Engineer: The target is a BolA family transcriptional regulator from Pseudomonadota, with this sequence: MSDAHLDQIRTALAAGLSPISLEVEDESHRHAGHAHNRARPDGGITHLRVRVVSEAFRGKSRIDRHRLVNGLLAGEIAGGLHALAIDAKAPGE

The starting minibinder is: DKKLEAIEFVIKEVEKEMGSKELIKKLRELAKEVKENGYDRQYAYDSVMNIVLTVAKEEGKEETADAILEEFDRRFYQ

Folding the sequences together gives this model.
């Protein structure tokens, strides 16, 4: 189940950004043992980190880079993923 | 703490300008998580952006959200 979601996310980012480097990581476990042990009702990802390097980001503001990535992942984000860290850079940054 | 102050700013602006109870709830949950789990700056910033952009698109209020997010970015990174 969650592997299919990661594949969908990876595919959308690769197709939309033609990235030089792309890492997508489920970080839900990093915070599960603290004062809050919340799990999603569907057992899905609660915390996701994306690291992407693409020339498409060159010259874009932080907000515009975020809008670009957010638009590519709209379906996945609308499905309940809202703990998302995006590190979006142009090569050499 | 500048991270929490910036998130509180967004909550207040959303209350005044958008009135979205769903957005306010998600932002308050985020603020609590940031305080309790010590999220780094990138994670806190990006989570606010994702929540606001997603709900604003659903509600057709992208222009209002952009104005709020521009000020949020400035306050967050001073």
């Amino acid at each position: 189940m969650s592997d299919a979601h990661l594949d969908q996310i990876r595919t959308a980012l690769a197709a939309g950004l033609s990235p030089i480097s792309l890492e997508v990581e489920d970080e839900s476990h990093r915070h599960a043992g603290h004062a809050h042990n919340r799990a999603r009702p569907d057992g899905g990802i609660t915390h996701l980190r994306v690291r992407v390097v693409s020339e498409a980001f060159r010259g874009k503001s932080r907000i515009d880079r975020h809008r670009l990535v957010n638009g590519l992942l709209a379906g996945e984000i609308a499905g309940g993923l809202h703990a998302l860290a995006i590190d979006a850079k142009a090569p050499g940054e | 703490d500048k991270k929490l102050e910036a998130i509180e700013f967004v909550i207040k602006e959303v209350e005044k300008e958008m009135g979205s109870k769903e957005l306010i709830k998600k932002l308050r949950e985020l603020a609590k998580e940031v305080k309790e789990n010590g999220y780094d700056r990138q994670y806190a910033y990006d989570s606010v952006m994702n929540i606001v952009l997603t709900v604003a698109k659903e509600e057709g209020k992208e222009e209002t959200a952009d104005a709020i997010l521009e000020e949020f970015d400035r306050r967050f990174y001073q």

Analyst: Every structure and binding outcome we discuss comes from computation, not from experiment.

Engineer: Would E29K in the binder be considered an affinity-maturing mutation?

Analyst: No, predicted affinity stays flat. Neither side chain at this helix 2 position keeps a contact with the target. Elsewhere, binder D40 loses its salt bridge to target R49 at no apparent cost. The starting design remains the template, the best design so far, on which each candidate is built.

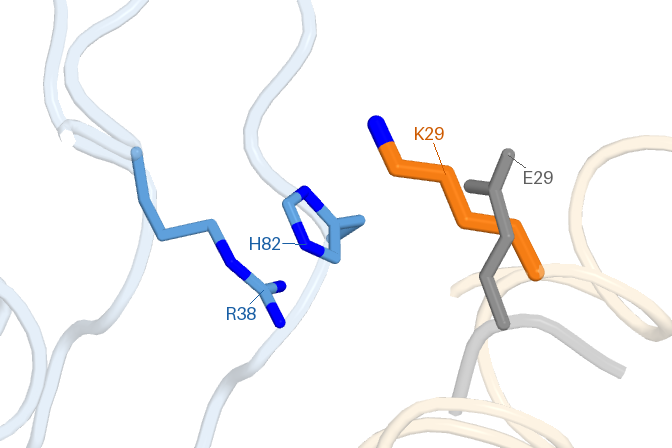
E29K, with the old side chain in gray, the new one in orange, and target R38 and H82 in blue. Here and below, any dashes link polar atoms that lie close in one sampled model; the description keeps to bonds found in a majority of the models.

Engineer: How would you characterise the impact of D66E on the bound state?

Analyst: The modelled bound state is essentially unaltered. Either acid on helix 4 forms a salt bridge with target R67, so the extra length seems to add nothing. We keep D66.

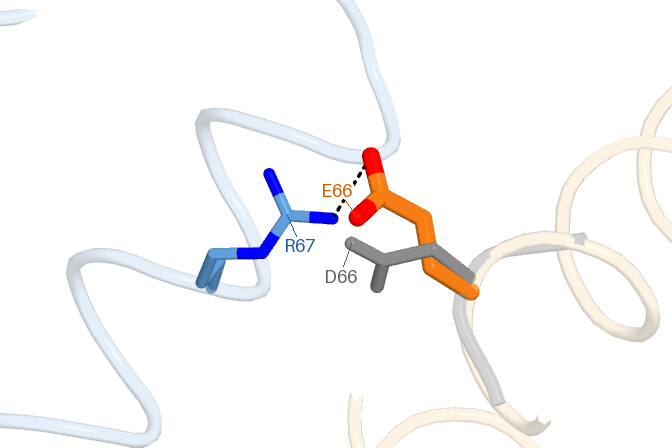
D66E beside target R67.

Engineer: What happens to binding when the binder carries D46L and N50L?

Analyst: Binding is predicted to deteriorate. On helix 3, binder D46 and N50 hydrogen-bond to target H66 and to the target backbone at I86 and L84 respectively, and N50 also bonds to target N70. Leucine side chains cannot make these bonds, which may explain the loss, but the candidate cannot be placed reliably on the target, so its contacts are unknown. Neither mutation is kept.

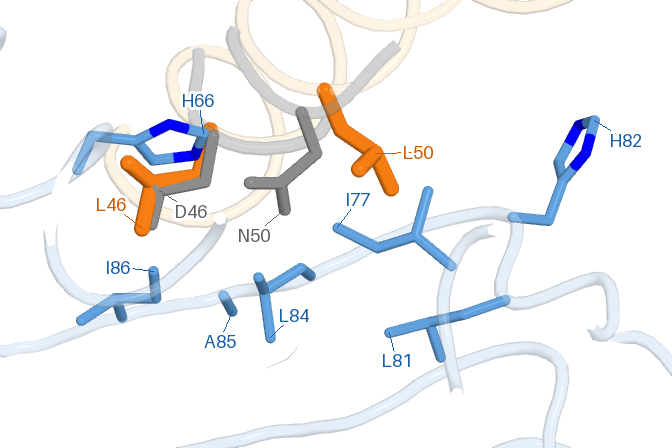
D46L and N50L with target H66, I77, L84, A85 and I86.

Engineer: Is the D46S candidate a stronger binder than the template?

Analyst: Yes, it is predicted to be far stronger. Serine keeps the hydrogen bonds to target H66 and the I86 backbone and still lies against A85 and I86, but no longer presses on H66. Binder N37 gains contacts with target H34 and N37, and binder Q42 settles against target I86. A small, neutral hydroxyl probably satisfies this spot without the crowding or the cost of burying a charge. This candidate becomes the template.

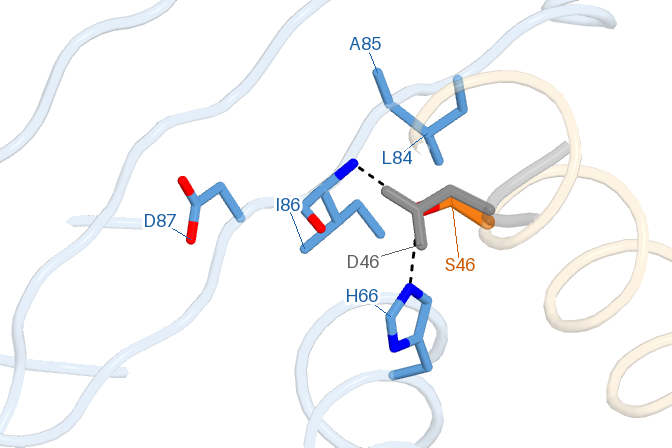
D46S with target H66, L84, A85, I86 and D87.

Engineer: Might Q42V be expected to make it bind more poorly?

Analyst: No, predicted binding is similar. On helix 3, valine keeps glutamine's contact with target A85 but gives up both the packing and the backbone hydrogen bond at target I86. Those contacts appear dispensable, though with nothing gained, Q42 stays.

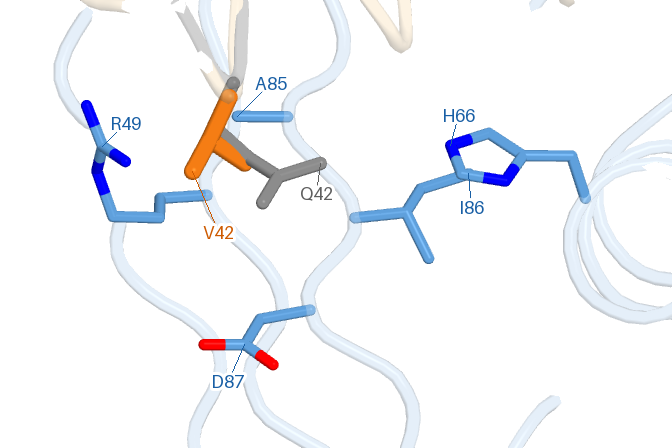
Q42V with target R49, A85, I86 and D87.

Engineer: What consequence do K32R and Y45N have for binding?

Analyst: Essentially none is predicted. On helix 2, binder R32 rests against target H36, which lysine only grazed. On helix 3, binder N45 trades tyrosine's packing against target R62 and H66 for a hydrogen bond to R62. Binder D66 also ends up near the like-charged target D64. Gains and losses may cancel, or all may be small, and the template stands.

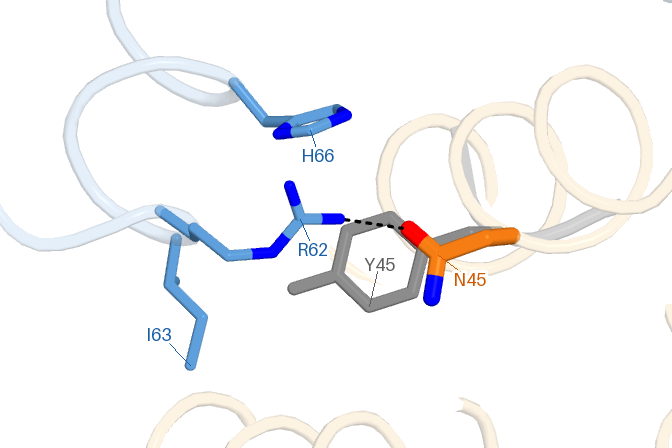
Y45N with target R62, I63 and H66.

Engineer: Would Y45F with D66N mature affinity?

Analyst: No, computed affinity stays flat. Phenylalanine covers target R62 and H66 as tyrosine did, and asparagine replaces the salt bridge to target R67 with a hydrogen bond. Neither the tyrosine hydroxyl nor the aspartate charge looks essential. The pair is not carried forward.

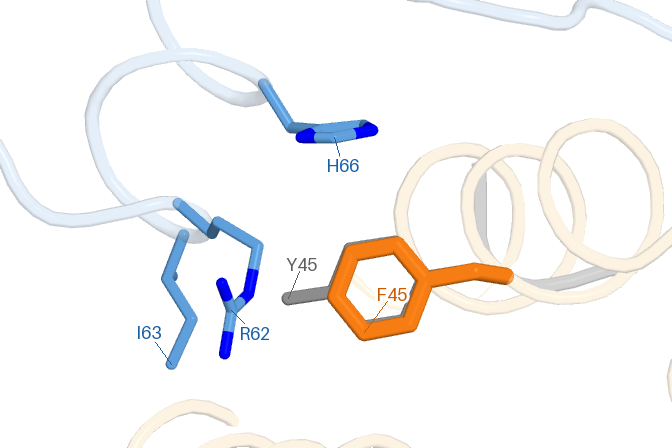
Y45F with target R62, I63 and H66.

Engineer: How does D73P affect the bound state?

Analyst: The modelled bound state is greatly destabilised. Binder D73, on helix 4, forms a salt bridge with target R62, whereas proline merely sits against it. Proline also lacks the backbone NH that a helix needs, so lost charge pairing and helix distortion could both contribute. We keep D73.

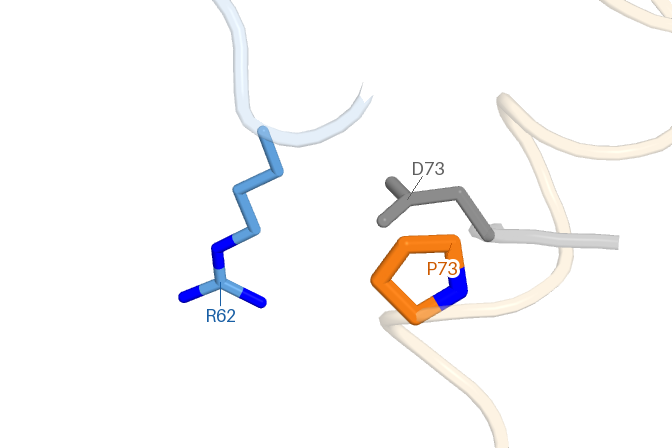
D73P beside target R62.

Engineer: What happens to binding with E62D?

Analyst: It is expected to stay level. This helix 4 position makes no lasting contact with the target as either acid. The hydrogen bond between binder N37 and target N37 disappears, apparently harmlessly. The template is unchanged.

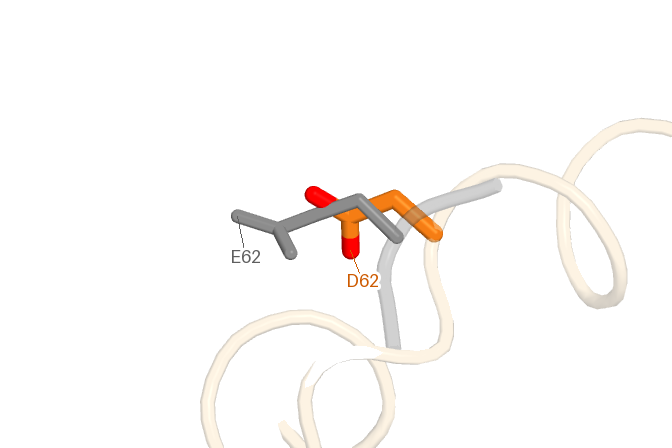
E62D, with no target residue near enough to be drawn.

Engineer: Is the candidate with Y39L and S46D stronger than the template?

Analyst: No, it is predicted to be far weaker. Binder Y39, in a loop, nestles against target H31, H47 and A83 and hydrogen-bonds to H47, while leucine only brushes the two histidines. Aspartate at binder position 46 again presses on target H66. Undoing the serine gain could account for much of the drop, so the cost of Y39L itself is unclear. Both are discarded.

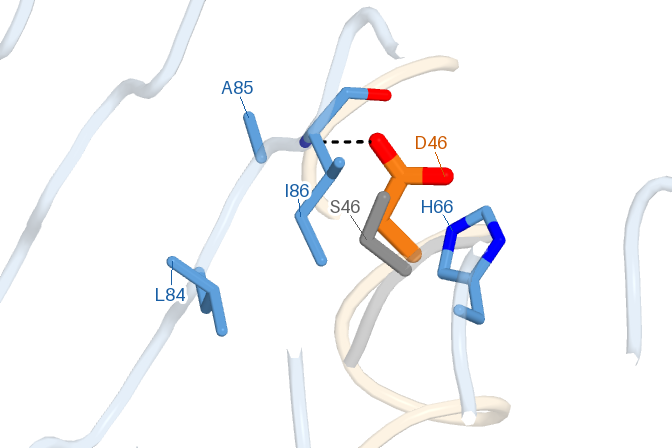
S46D with target H66, L84, A85 and I86.

Engineer: Might the E33A candidate bind more poorly?

Analyst: No, similar binding is expected. Alanine on helix 2 loses glutamate's contact with target H36, while binder N50 gains a hydrogen bond to target N70. The lost contact seems either minor or offset, and the template retains E33.

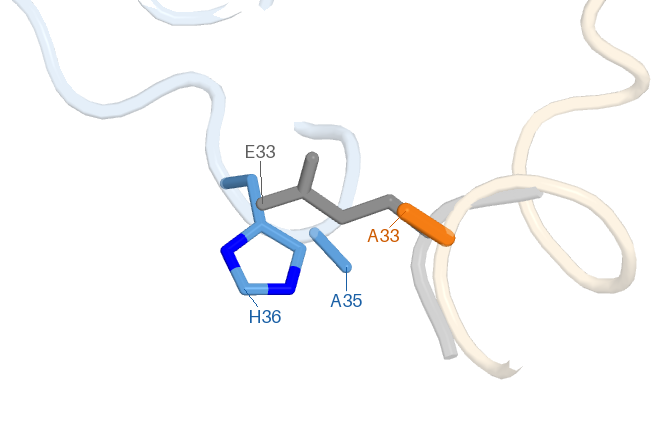
E33A with target A35 and H36.

Engineer: What consequence do Y45A and S46D have?

Analyst: Predicted binding becomes much weaker. Alanine hardly reaches target R62 and leaves target H66 altogether. Binder D46 forms a salt bridge with R62 but lies against H66 without hydrogen-bonding to it, and binder N37 loses its hold on target H34 and N37. The result again fits aspartate being a poor match here, even with a charge partner, although removing the ring may add to the damage. Neither is kept.

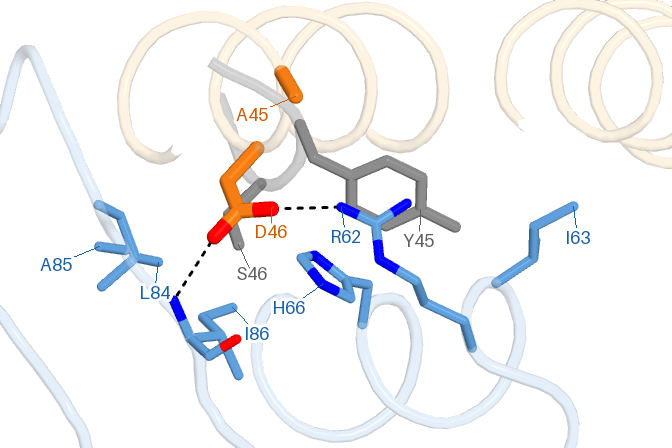
Y45A and S46D with target R62, I63, H66, A85 and I86.

Engineer: Would binder N37E count as affinity-maturing?

Analyst: No, modelled affinity stays flat. On helix 2, glutamate still leans on target H34, but exchanges the hydrogen bonds to target H34 and N37 for bonding and packing with target H31. This patch seems to accept different polar partners. The asparagine stays.

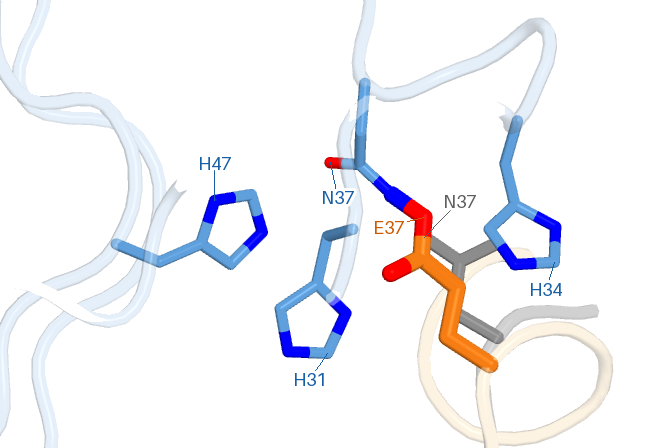
Binder N37E with target H31, H34, N37 and H47.

Engineer: How would you characterise the bound state with D40T and D73A?

Analyst: It is strongly destabilised in the prediction. Threonine in the binder loop loses the salt bridge to target R49, and alanine on helix 4 loses the one to target R62. The R49 bridge vanished harmlessly with E29K, while D73P fared badly, which points tentatively to D73. This pair cannot separate the effects, and both aspartates stay.

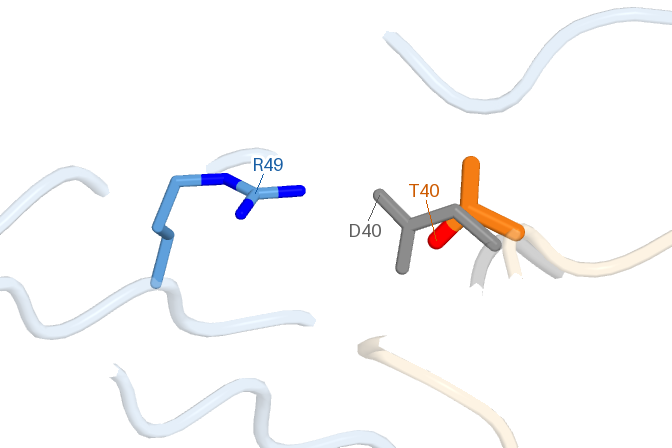
D40T beside target R49.

Engineer: What happens when the binder carries M49R and L69I?

Analyst: Binding is expected to deteriorate sharply. Binder M49, on helix 3, lies against target I63 and H66. Arginine loses I63 and brings a positive charge next to target R62. On helix 4, isoleucine touches target I63 as leucine did. Repulsion and lost hydrophobic packing at binder position 49 are plausible causes, though L69I may contribute. The template stands.

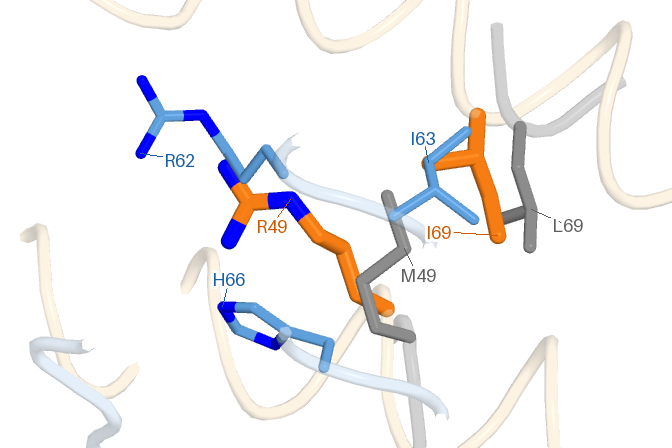
M49R and L69I with target R62, I63 and H66.

Engineer: Do D40W and Y43L make a stronger binder than the template?

Analyst: No, a weaker one is predicted. Tryptophan only skims target R49, with no salt bridge. On helix 3, leucine keeps tyrosine's contacts with target A83, L84 and A85, but loses those with E27, L48 and R49, including the hydrogen bond to E27. Binder Y39 also loses packing against target H31 and H47. Leucine may be too short to span this surface, but either mutation could be responsible, and neither is kept.

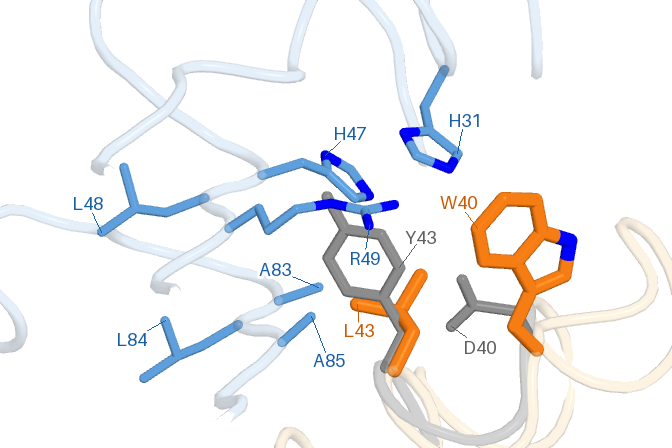
D40W and Y43L with target H31, H47, L48, R49 and A83 to A85.

Engineer: Might the candidate with S47T and N50T bind more poorly?

Analyst: No, it is expected to bind better. Both sit on helix 3. Binder T47 keeps serine's hydrogen bond to the target L84 backbone and adds packing against A83. Binder T50 keeps asparagine's contacts with target I77 and L84, and both touches and hydrogen-bonds to N70. Binder S46 also gains contact with target L84. Threonine's methyl group probably fills space while its hydroxyl serves polar partners, though neither mutation can be credited alone. This candidate becomes the template.

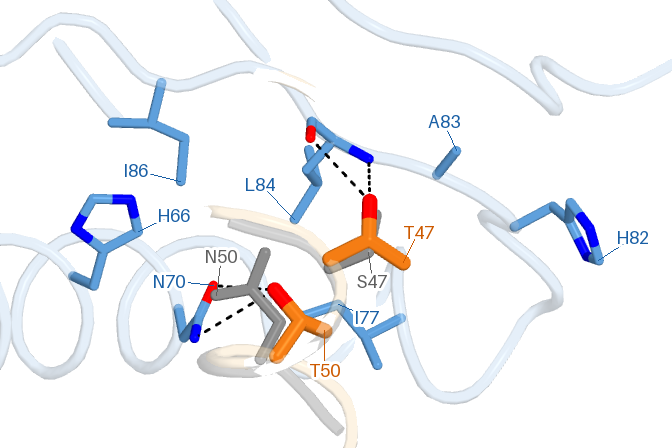
S47T and N50T with target H66, N70, I77, A83 and L84.

Engineer: Which design is best overall?

Analyst: The one carrying D46S, S47T and N50T. It is predicted to bind far better than the starting design, with a confidently modelled interface. Its sequence is: DKKLEAIEFVIKEVEKEMGSKELIKKLRELAKEVKENGYDRQYAYSTVMTIVLTVAKEEGKEETADAILEEFDRRFYQ

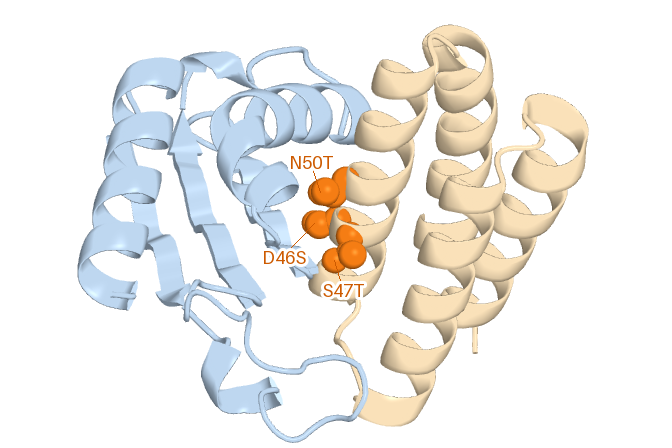
The whole final complex, with the target in pale blue, the binder in pale orange, and the D46S, S47T and N50T side chains as orange spheres.

Engineer: What does this target want from a binder?

Analyst: The predictions favor small, neutral, hydrogen-bonding side chains where binder helix 3 meets the target strand from A83 to I86 and the helix bearing H66 and N70. Serine at binder position 46 has the clearest support, and threonines at 47 and 50 help as a pair.

Around that core, the favored design keeps binder Y39 against target H31 and H47, binder Y43 reaching across the strands to target E27, hydrophobic binder M49 against target I63, and acidic binder D73 paired with target R62. The evidence for these is less direct, since most were changed only alongside another mutation, and the need for an acid at binder position 40 is uncertain. Binder positions 29, 32, 33, 37, 42, 62 and 66 tolerate the substitutions tried, and 45 accepts phenylalanine or asparagine in the pairs examined.

The predictions argue against aspartate at binder position 46, leucines at 46 and 50 together, proline at 73, and probably a positive charge beside target R62.